Researcher: How can a minibinder cover a hydrophobic patch while also satisfying the backbone hydrogen bonds of an exposed strand edge? This site on a DUF4019 domain-containing protein from Burkholderia ubonensis presents both.

The target is MNKTAFKTKIGMLCMSLLIALPALADSSASADALLNSASTLLQRIDAGRDDELWKSTAEFVRSTMSQEKFSSAIKQARQSVGAVAKRSWASVSRLEFAAGGAVPKGLYANIDFATTLADGRIVYELVSLKQGDDGQWYLTGYQPRLPKIEKGVSP

The starting binder is MKAKDYDEDTKLTEDEIEEKISGLFFFILLELEEKLKKKGATEKEIEEAYNKFMEKMKSQVKVEWKFKKKED

Folding the sequences together gives this model.
Amino acid sequence: MNKTAFKTKIGMLCMSLLIALPALADSSASADALLNSASTLLQRIDAGRDDELWKSTAEFVRSTMSQEKFSSAIKQARQSVGAVAKRSWASVSRLEFAAGGAVPKGLYANIDFATTLADGRIVYELVSLKQGDDGQWYLTGYQPRLPKIEKGVSP
Amino acid sequence: MKAKDYDEDTKLTEDEIEEKISGLFFFILLELEEKLKKKGATEKEIEEAYNKFMEKMKSQVKVEWKFKKKED
């Protein structure tokens, strides 16, 4: 897949040309946008910016729980991590779900961050997102994990 | 920060699919667990509900891919 020659004509015409963009050239641009969105969400989680985070959360999640429960869950999960020194994304996974199930159809993604704590330990933070109808990525989950078997088998 | 420098053709294993589904629906699963605990569900009943949810989501998954950052 070549990222070159990709052109977004958002002027007068690109509104009706959506079919070509998401399917062909966008795996690279889509991945960059995804990684940027996940990083922004993590910054908001770090800062405790609950209102901004709530507005960046997928609608089906927001219809499932109150903002208060959402904020509490995020704070609790984030507190389990402790002081962060740096983050580096480690893997991206994409899952597409069909219609007719318990969750909205569409494209979902996980980004796993290898996060170095201030004390030098490495933990993993899984940031999970769904692509909305507007093409933007919305939060669906945040799950920090200690390396359960950090020596488990690498692939 | 470019994802295309990684292997896009790697498919998720069964265990990886479950891990990723649990992450994607983290908040839904939290709400499910809380609801069941308030009803007095045992740990086993909560595990059964989780497994049913997971089986449902696995049946709904059409495509799954992963990319890893450049290997060590």
């Amino acid at each position: 897949m070549n990222k070159t020659a990709f052109k977004t004509k958002i002027g007068m015409l690109c509104m009706s040309l959506l079919i070509a963009l998401p399917a062909l050239a966008d795996s690279s641009a889509s991945a960059d946008a995804l990684l940027n969105s996940a990083s922004t969400l993590l910054q908001r989680i770090d800062a405790g910016r609950d209102d901004e985070l709530w507005k960046s959360t997928a609608e089906f999640v927001r219809s499932t729980m109150s903002q208060e429960k959402f904020s509490s869950a995020i704070k609790q999960a984030r507190q389990s991590v402790g002081a962060v020194a740096k983050r580096s994304w480690a893997s991206v996974s994409r899952l597409e779900f069909a219609a007719g199930g318990a969750v909205p159809k569409g494209l979902y993604a996980n980004i796993d961050f290898a996060t170095t704590l201030a004390d030098g330990r490495i933990v993993y933070e899984l940031v999970s997102l769904k692509q909305g109808d507007d093409g933007q990525w919305y939060l669906t989950g945040y799950q920090p994990r200690l390396p359960k078997i950090e020596k488990g088998v690498s692939p | 920060m470019k994802a295309k420098d990684y292997d896009e053709d790697t498919k998720l294993t069964e265990d990886e699919i479950e891990e990723k589904i649990s992450g994607l629906f983290f908040f839904i699963l939290l709400e499910l667990e809380e609801k069941l605990k308030k009803k007095g569900a045992t740990e086993k009943e909560i595990e059964e509900a989780y497994n049913k949810f997971m089986e449902k989501m696995k049946s709904q998954v059409k495509v799954e891919w992963k990319f890893k950052k450049k290997e060590d």

Modeller: Every structure and binding effect discussed here is predicted, not measured. The binder lays its first helix across the patch and pairs its second strand with the edge. Each design is compared with the baseline, the best so far, and only advantageous changes carry forward.

Researcher: What do the first-helix mutations I21T and L30E do?

Modeller: I21 rests on target F97, and L30 grazes target A73. The pair is predicted to be damaging. T21 only brushes target L95 and F97, and E30 has no stable partner, so reduced hydrophobic cover may be responsible.

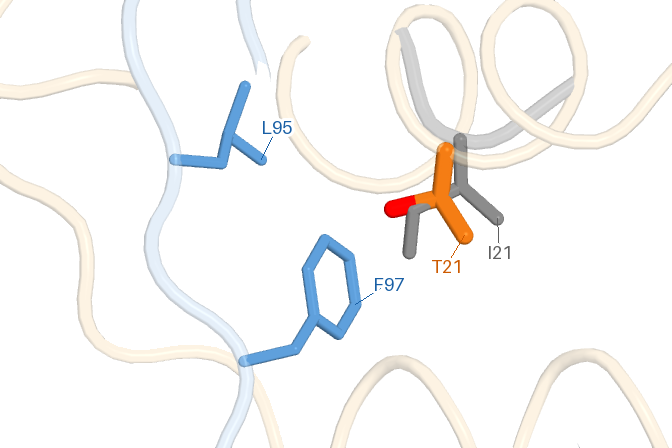
I21T is shown beside target L95 and F97, with the old side chain gray, the new orange and target residues blue. Here and below, any dashes link polar atoms that lie close in one sampled model; the text follows the consensus of the predictions, so the two can differ.

Researcher: And Y6R with Q60P?

Modeller: Y6 touches target W89, while Q60 meets target F97 and G101 and hydrogen-bonds to A98 and V103. The mutations are predicted to be tolerated. The binder shifts, R6 disengages and P60 keeps only F97. A new backbone bond from binder E64 to target R94 may help compensate.

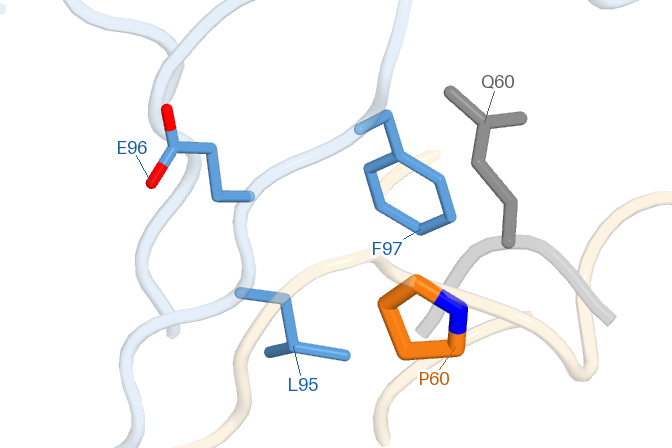
Q60P appears near target L95, E96 and F97, with the old binder overlaid on the new pose.

Researcher: What about A3R, in the opening loop?

Modeller: A3 just reaches target D32. The calculation has no real preference here. R3 merely skims target A25, apparently exchanging one marginal contact for another.

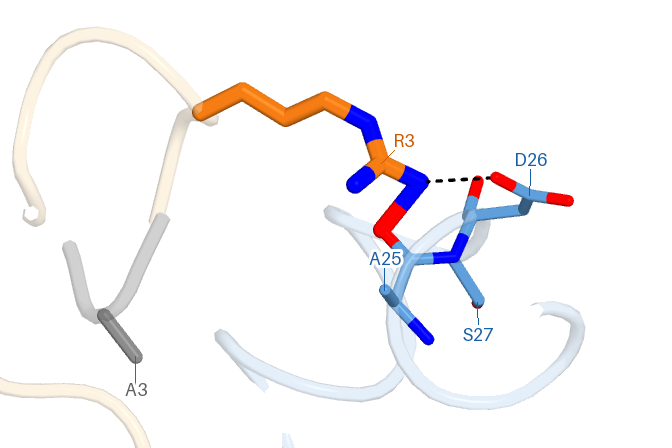
A3R appears near target A25, D26 and S27, with the old binder overlaid on the new pose.

Researcher: How do K4G and L24K fare?

Modeller: Loop residue K4 has no lasting contact, whereas helical L24 nestles among target L95, F97, Y108, N110 and S128. This design is strongly disfavored. G4 stays free, and K24 keeps those neighbors, hydrogen-bonding to N110. Burying a charge probably costs more than that bond repays, though neither mutation is isolated.

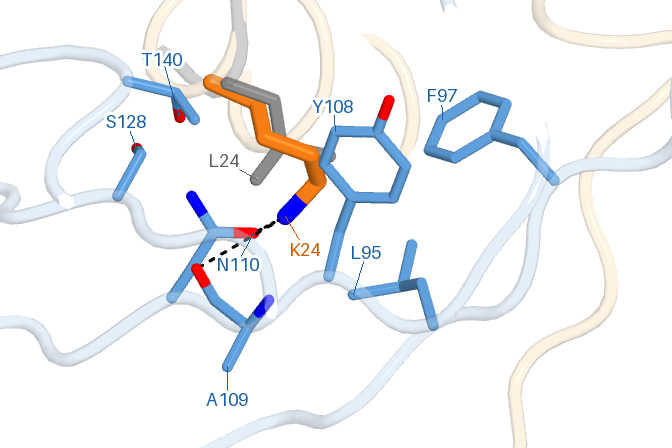
L24K is shown among target L95, F97, Y108 and N110.

Researcher: Suppose A3L comes with K69R.

Modeller: A3 brushes target D32. Binder K69, on the second strand, lies against target W89 and A90 and hydrogen-bonds to S88. The pair is predicted to be advantageous and becomes the baseline. L3 contacts target S28, A31, L35 and W89, and its backbone bonds to D32. R69 keeps W89 and A90 but loses the S88 bond. Leucine's added burial is a plausible reason, but either mutation could contribute.

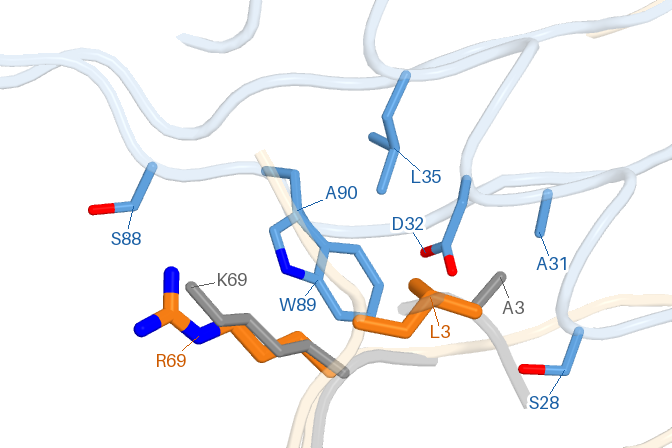
A3L and K69R are shown with target A31, L35, W89 and A90.

Researcher: What follows from K20T and F67L?

Modeller: Helical K20 touches target S93 and N110, and strand residue F67 meets target S27, S28 and A31. The design is favored by the calculation, so both carry forward. T20 now leans on target L95, L67 retains S27 and A31, and both keep their backbone bonds. Smaller side chains may fit more easily, but the contacts offer no clear explanation.

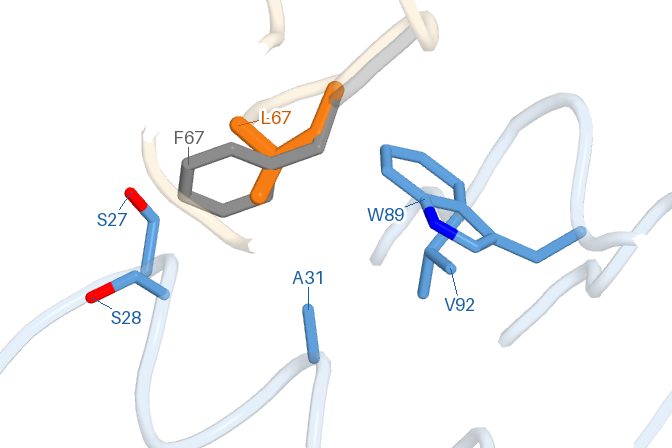
F67L is shown near target S27, S28, A31 and V92.

Researcher: And G23A with V63W?

Modeller: The backbone of helical G23 bonds to target S128, and strand residue V63 sits on target L95. This pair is predicted to be severely damaging. A23 keeps its bond, while W63 trades L95 for target R94, E96 and L107. The bulky ring may suit the strand poorly despite its new contacts, though alanine could also be responsible.

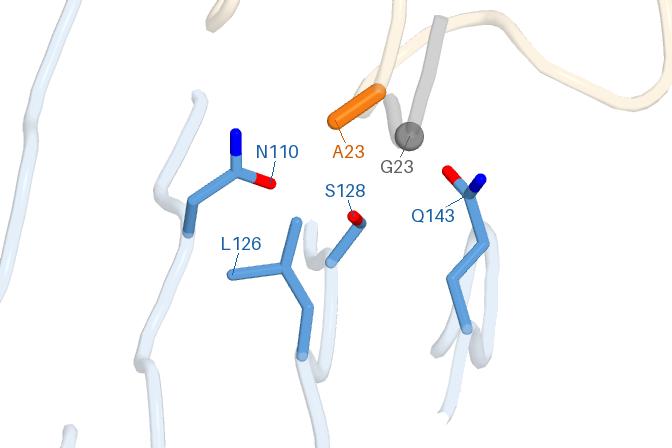
G23A is shown with target N110, L126, S128 and Q143.

Researcher: What about K56E and K66H?

Modeller: K56, in the second helix, touches target G101, and strand residue K66 touches target S93. Together the mutations are predicted to be tolerated. E56 only grazes the target loop, and H66 hydrogen-bonds to S93, suggesting that neither positive charge is essential.

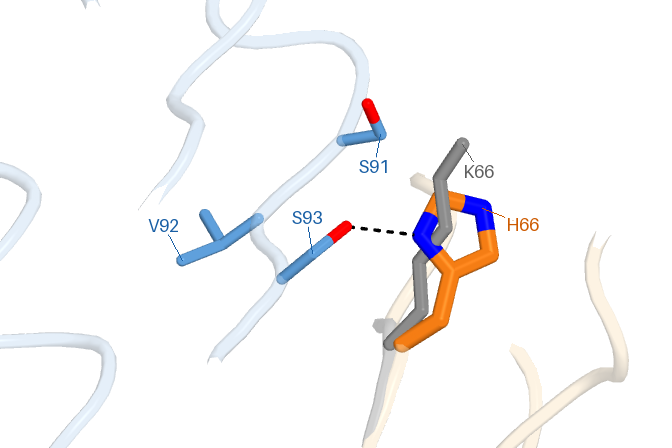
K66H is shown beside target S91, V92 and S93.

Researcher: How does Q60P do alongside W65E?

Modeller: Q60 shares a backbone bond with target A98. Strand residue W65 spans target S27, S30, A31 and V92 through R94. The calculation strongly disfavors this design. The binder shifts and P60 disengages. E65 hydrogen-bonds to S27 and forms a salt bridge with R94, which probably cannot replace the ring's broad packing, although proline may share the cost.

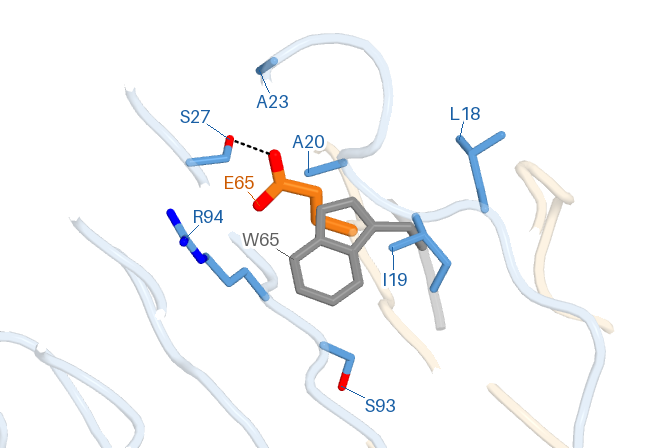
W65E is shown near target S27, S93 and R94.

Researcher: What if Y6F and F27Y are combined?

Modeller: Y6 touches target S28 and W89. Helical F27 sits among target V61, M65, F70, I74, T140 and G141. The pair is predicted to be tolerated. F6 keeps W89, while Y27 loses V61, M65 and T140 but reaches target A73 and bonds to the backbone of Y142, perhaps an even trade.

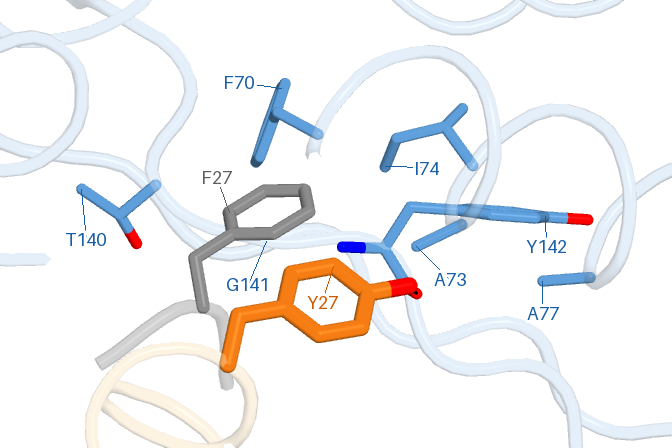
F27Y is shown among target F70, A73, I74 and Y142.

Researcher: And T20E alone?

Modeller: T20 rests on target L95, with a backbone bond to N110. The mutation is predicted to be advantageous and joins the baseline. E20 preserves both contacts and adds hydrogen bonds to target S93 and N110. Its carboxylate likely reaches polar partners that threonine cannot.

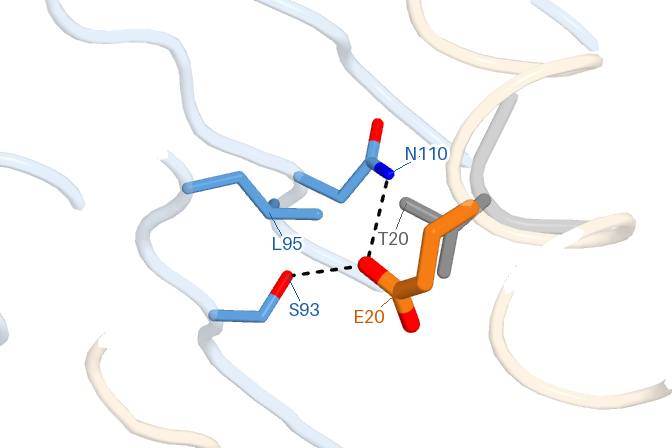
T20E is shown with target S93, L95 and N110.

Researcher: What does Q60P do by itself?

Modeller: Q60 bonds to the target backbone at A98 and A99. Proline is predicted to be tolerated. It keeps the A98 bond and settles against target F97 and A98, possibly offsetting the lost A99 bond.

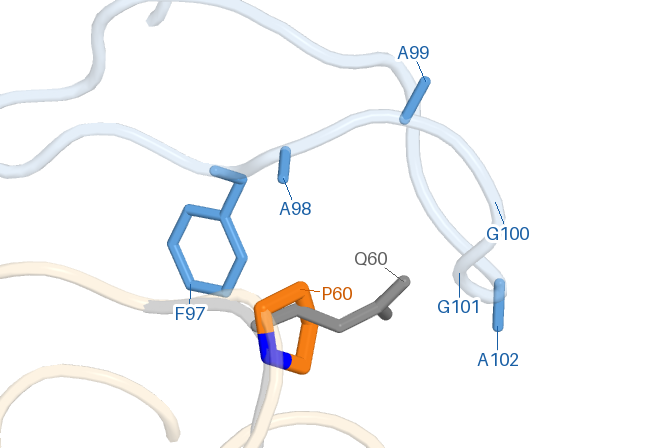
Q60P is shown along target F97 through A102.

Researcher: And G23A by itself?

Modeller: G23 has its backbone bond to target S128. The predicted effect is neutral. Alanine retains the bond and touches target L126, so a methyl group seems to fit. That implicates V63W in the earlier pair, although the baseline has since changed.

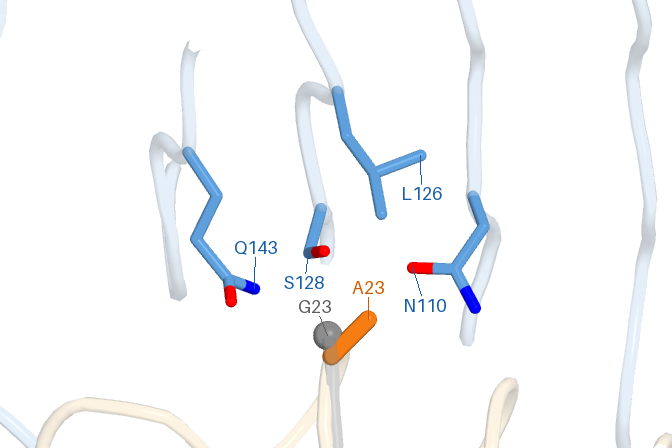
G23A appears beside target L126 and S128.

Researcher: How about W65H with K66R?

Modeller: W65 bridges the target's helix around A31 and its strand edge, and K66 touches target S93. The design is disfavored by the calculation. H65 retains only target R94, while R66 meets target S91 and S93. Both designs that replace tryptophan suffer, suggesting its large surface matters, though each carries another mutation.

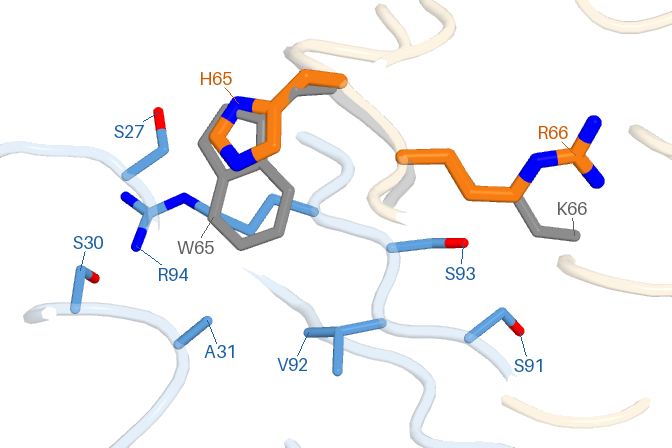
W65H and K66R are shown with target S27, S30, A31 and S91 through R94.

Researcher: What happens with R69E?

Modeller: R69 lies on target W89 and A90. The mutation is predicted to be highly damaging. E69 keeps W89 and the backbone bond to A90, but no longer packs against A90, and binder Y6 leaves W89. Since lysine and arginine both serve here, a long, positive side chain may suit that aromatic ring better.

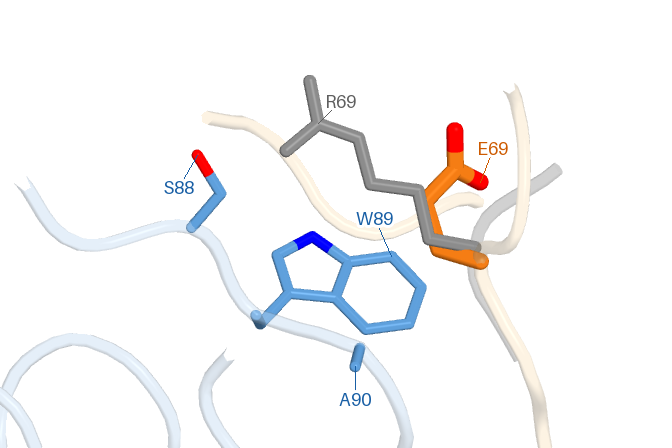
R69E is shown beside target S88, W89 and A90.

Researcher: And K62S?

Modeller: Strand residue K62 pairs with target E96 backbone to backbone. Serine is predicted to be tolerated. The bond persists, so the side chain probably matters little.

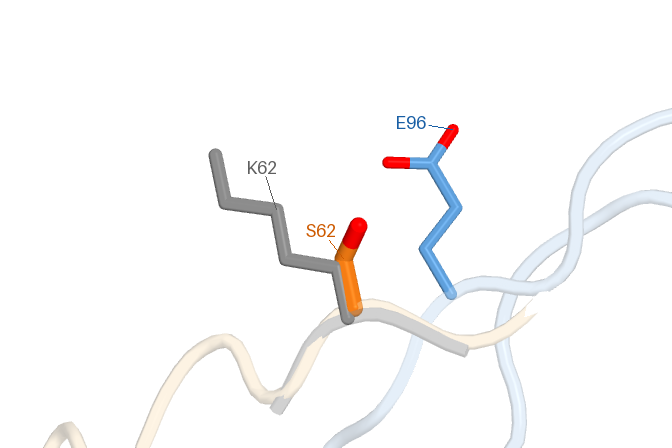
K62S is shown beside target E96.

Researcher: Which design is best overall?

Modeller: The one carrying A3L, K20E, F67L and K69R. It is strongly favored over the start, and its interface is predicted with confidence.

Its sequence is MKLKDYDEDTKLTEDEIEEEISGLFFFILLELEEKLKKKGATEKEIEEAYNKFMEKMKSQVKVEWKLKRKED

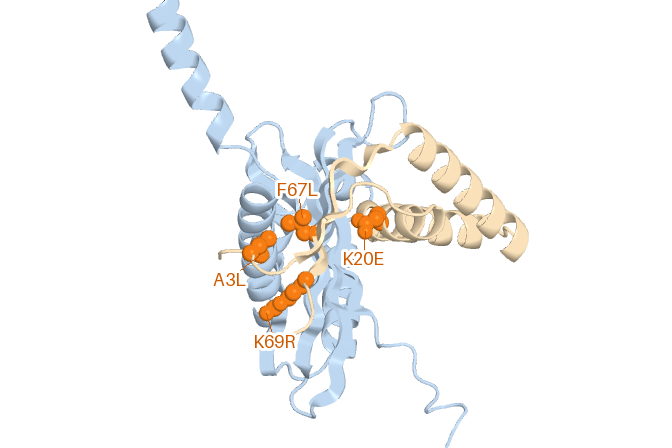
The final complex shows the target in pale blue, the binder in pale orange and side chains changed from the start as orange spheres.

Researcher: What does this target want from a binder?

Modeller: The predictions favor a hydrophobic helix face, with binder L24, F25 and F27 covering target F60, F70, F97 and Y108, and tyrosine acceptable at 27. Beside it, they favor glutamate at binder position 20, hydrogen-bonding to target S93 and N110.

Along the edge, they favor backbone pairing supported by compact V63, broad aromatic W65 and a positive residue at binder position 69. Leucines at 3 and 67 belong to favored designs, though neither is assessed alone. Binder positions 60, 62 and 66 appear more permissive.

The clearest thing to avoid is glutamate at 69. Paired mutations also caution against a buried charge at 24, bulk at 63, a smaller polar residue at 65, and making 21 and 30 polar together.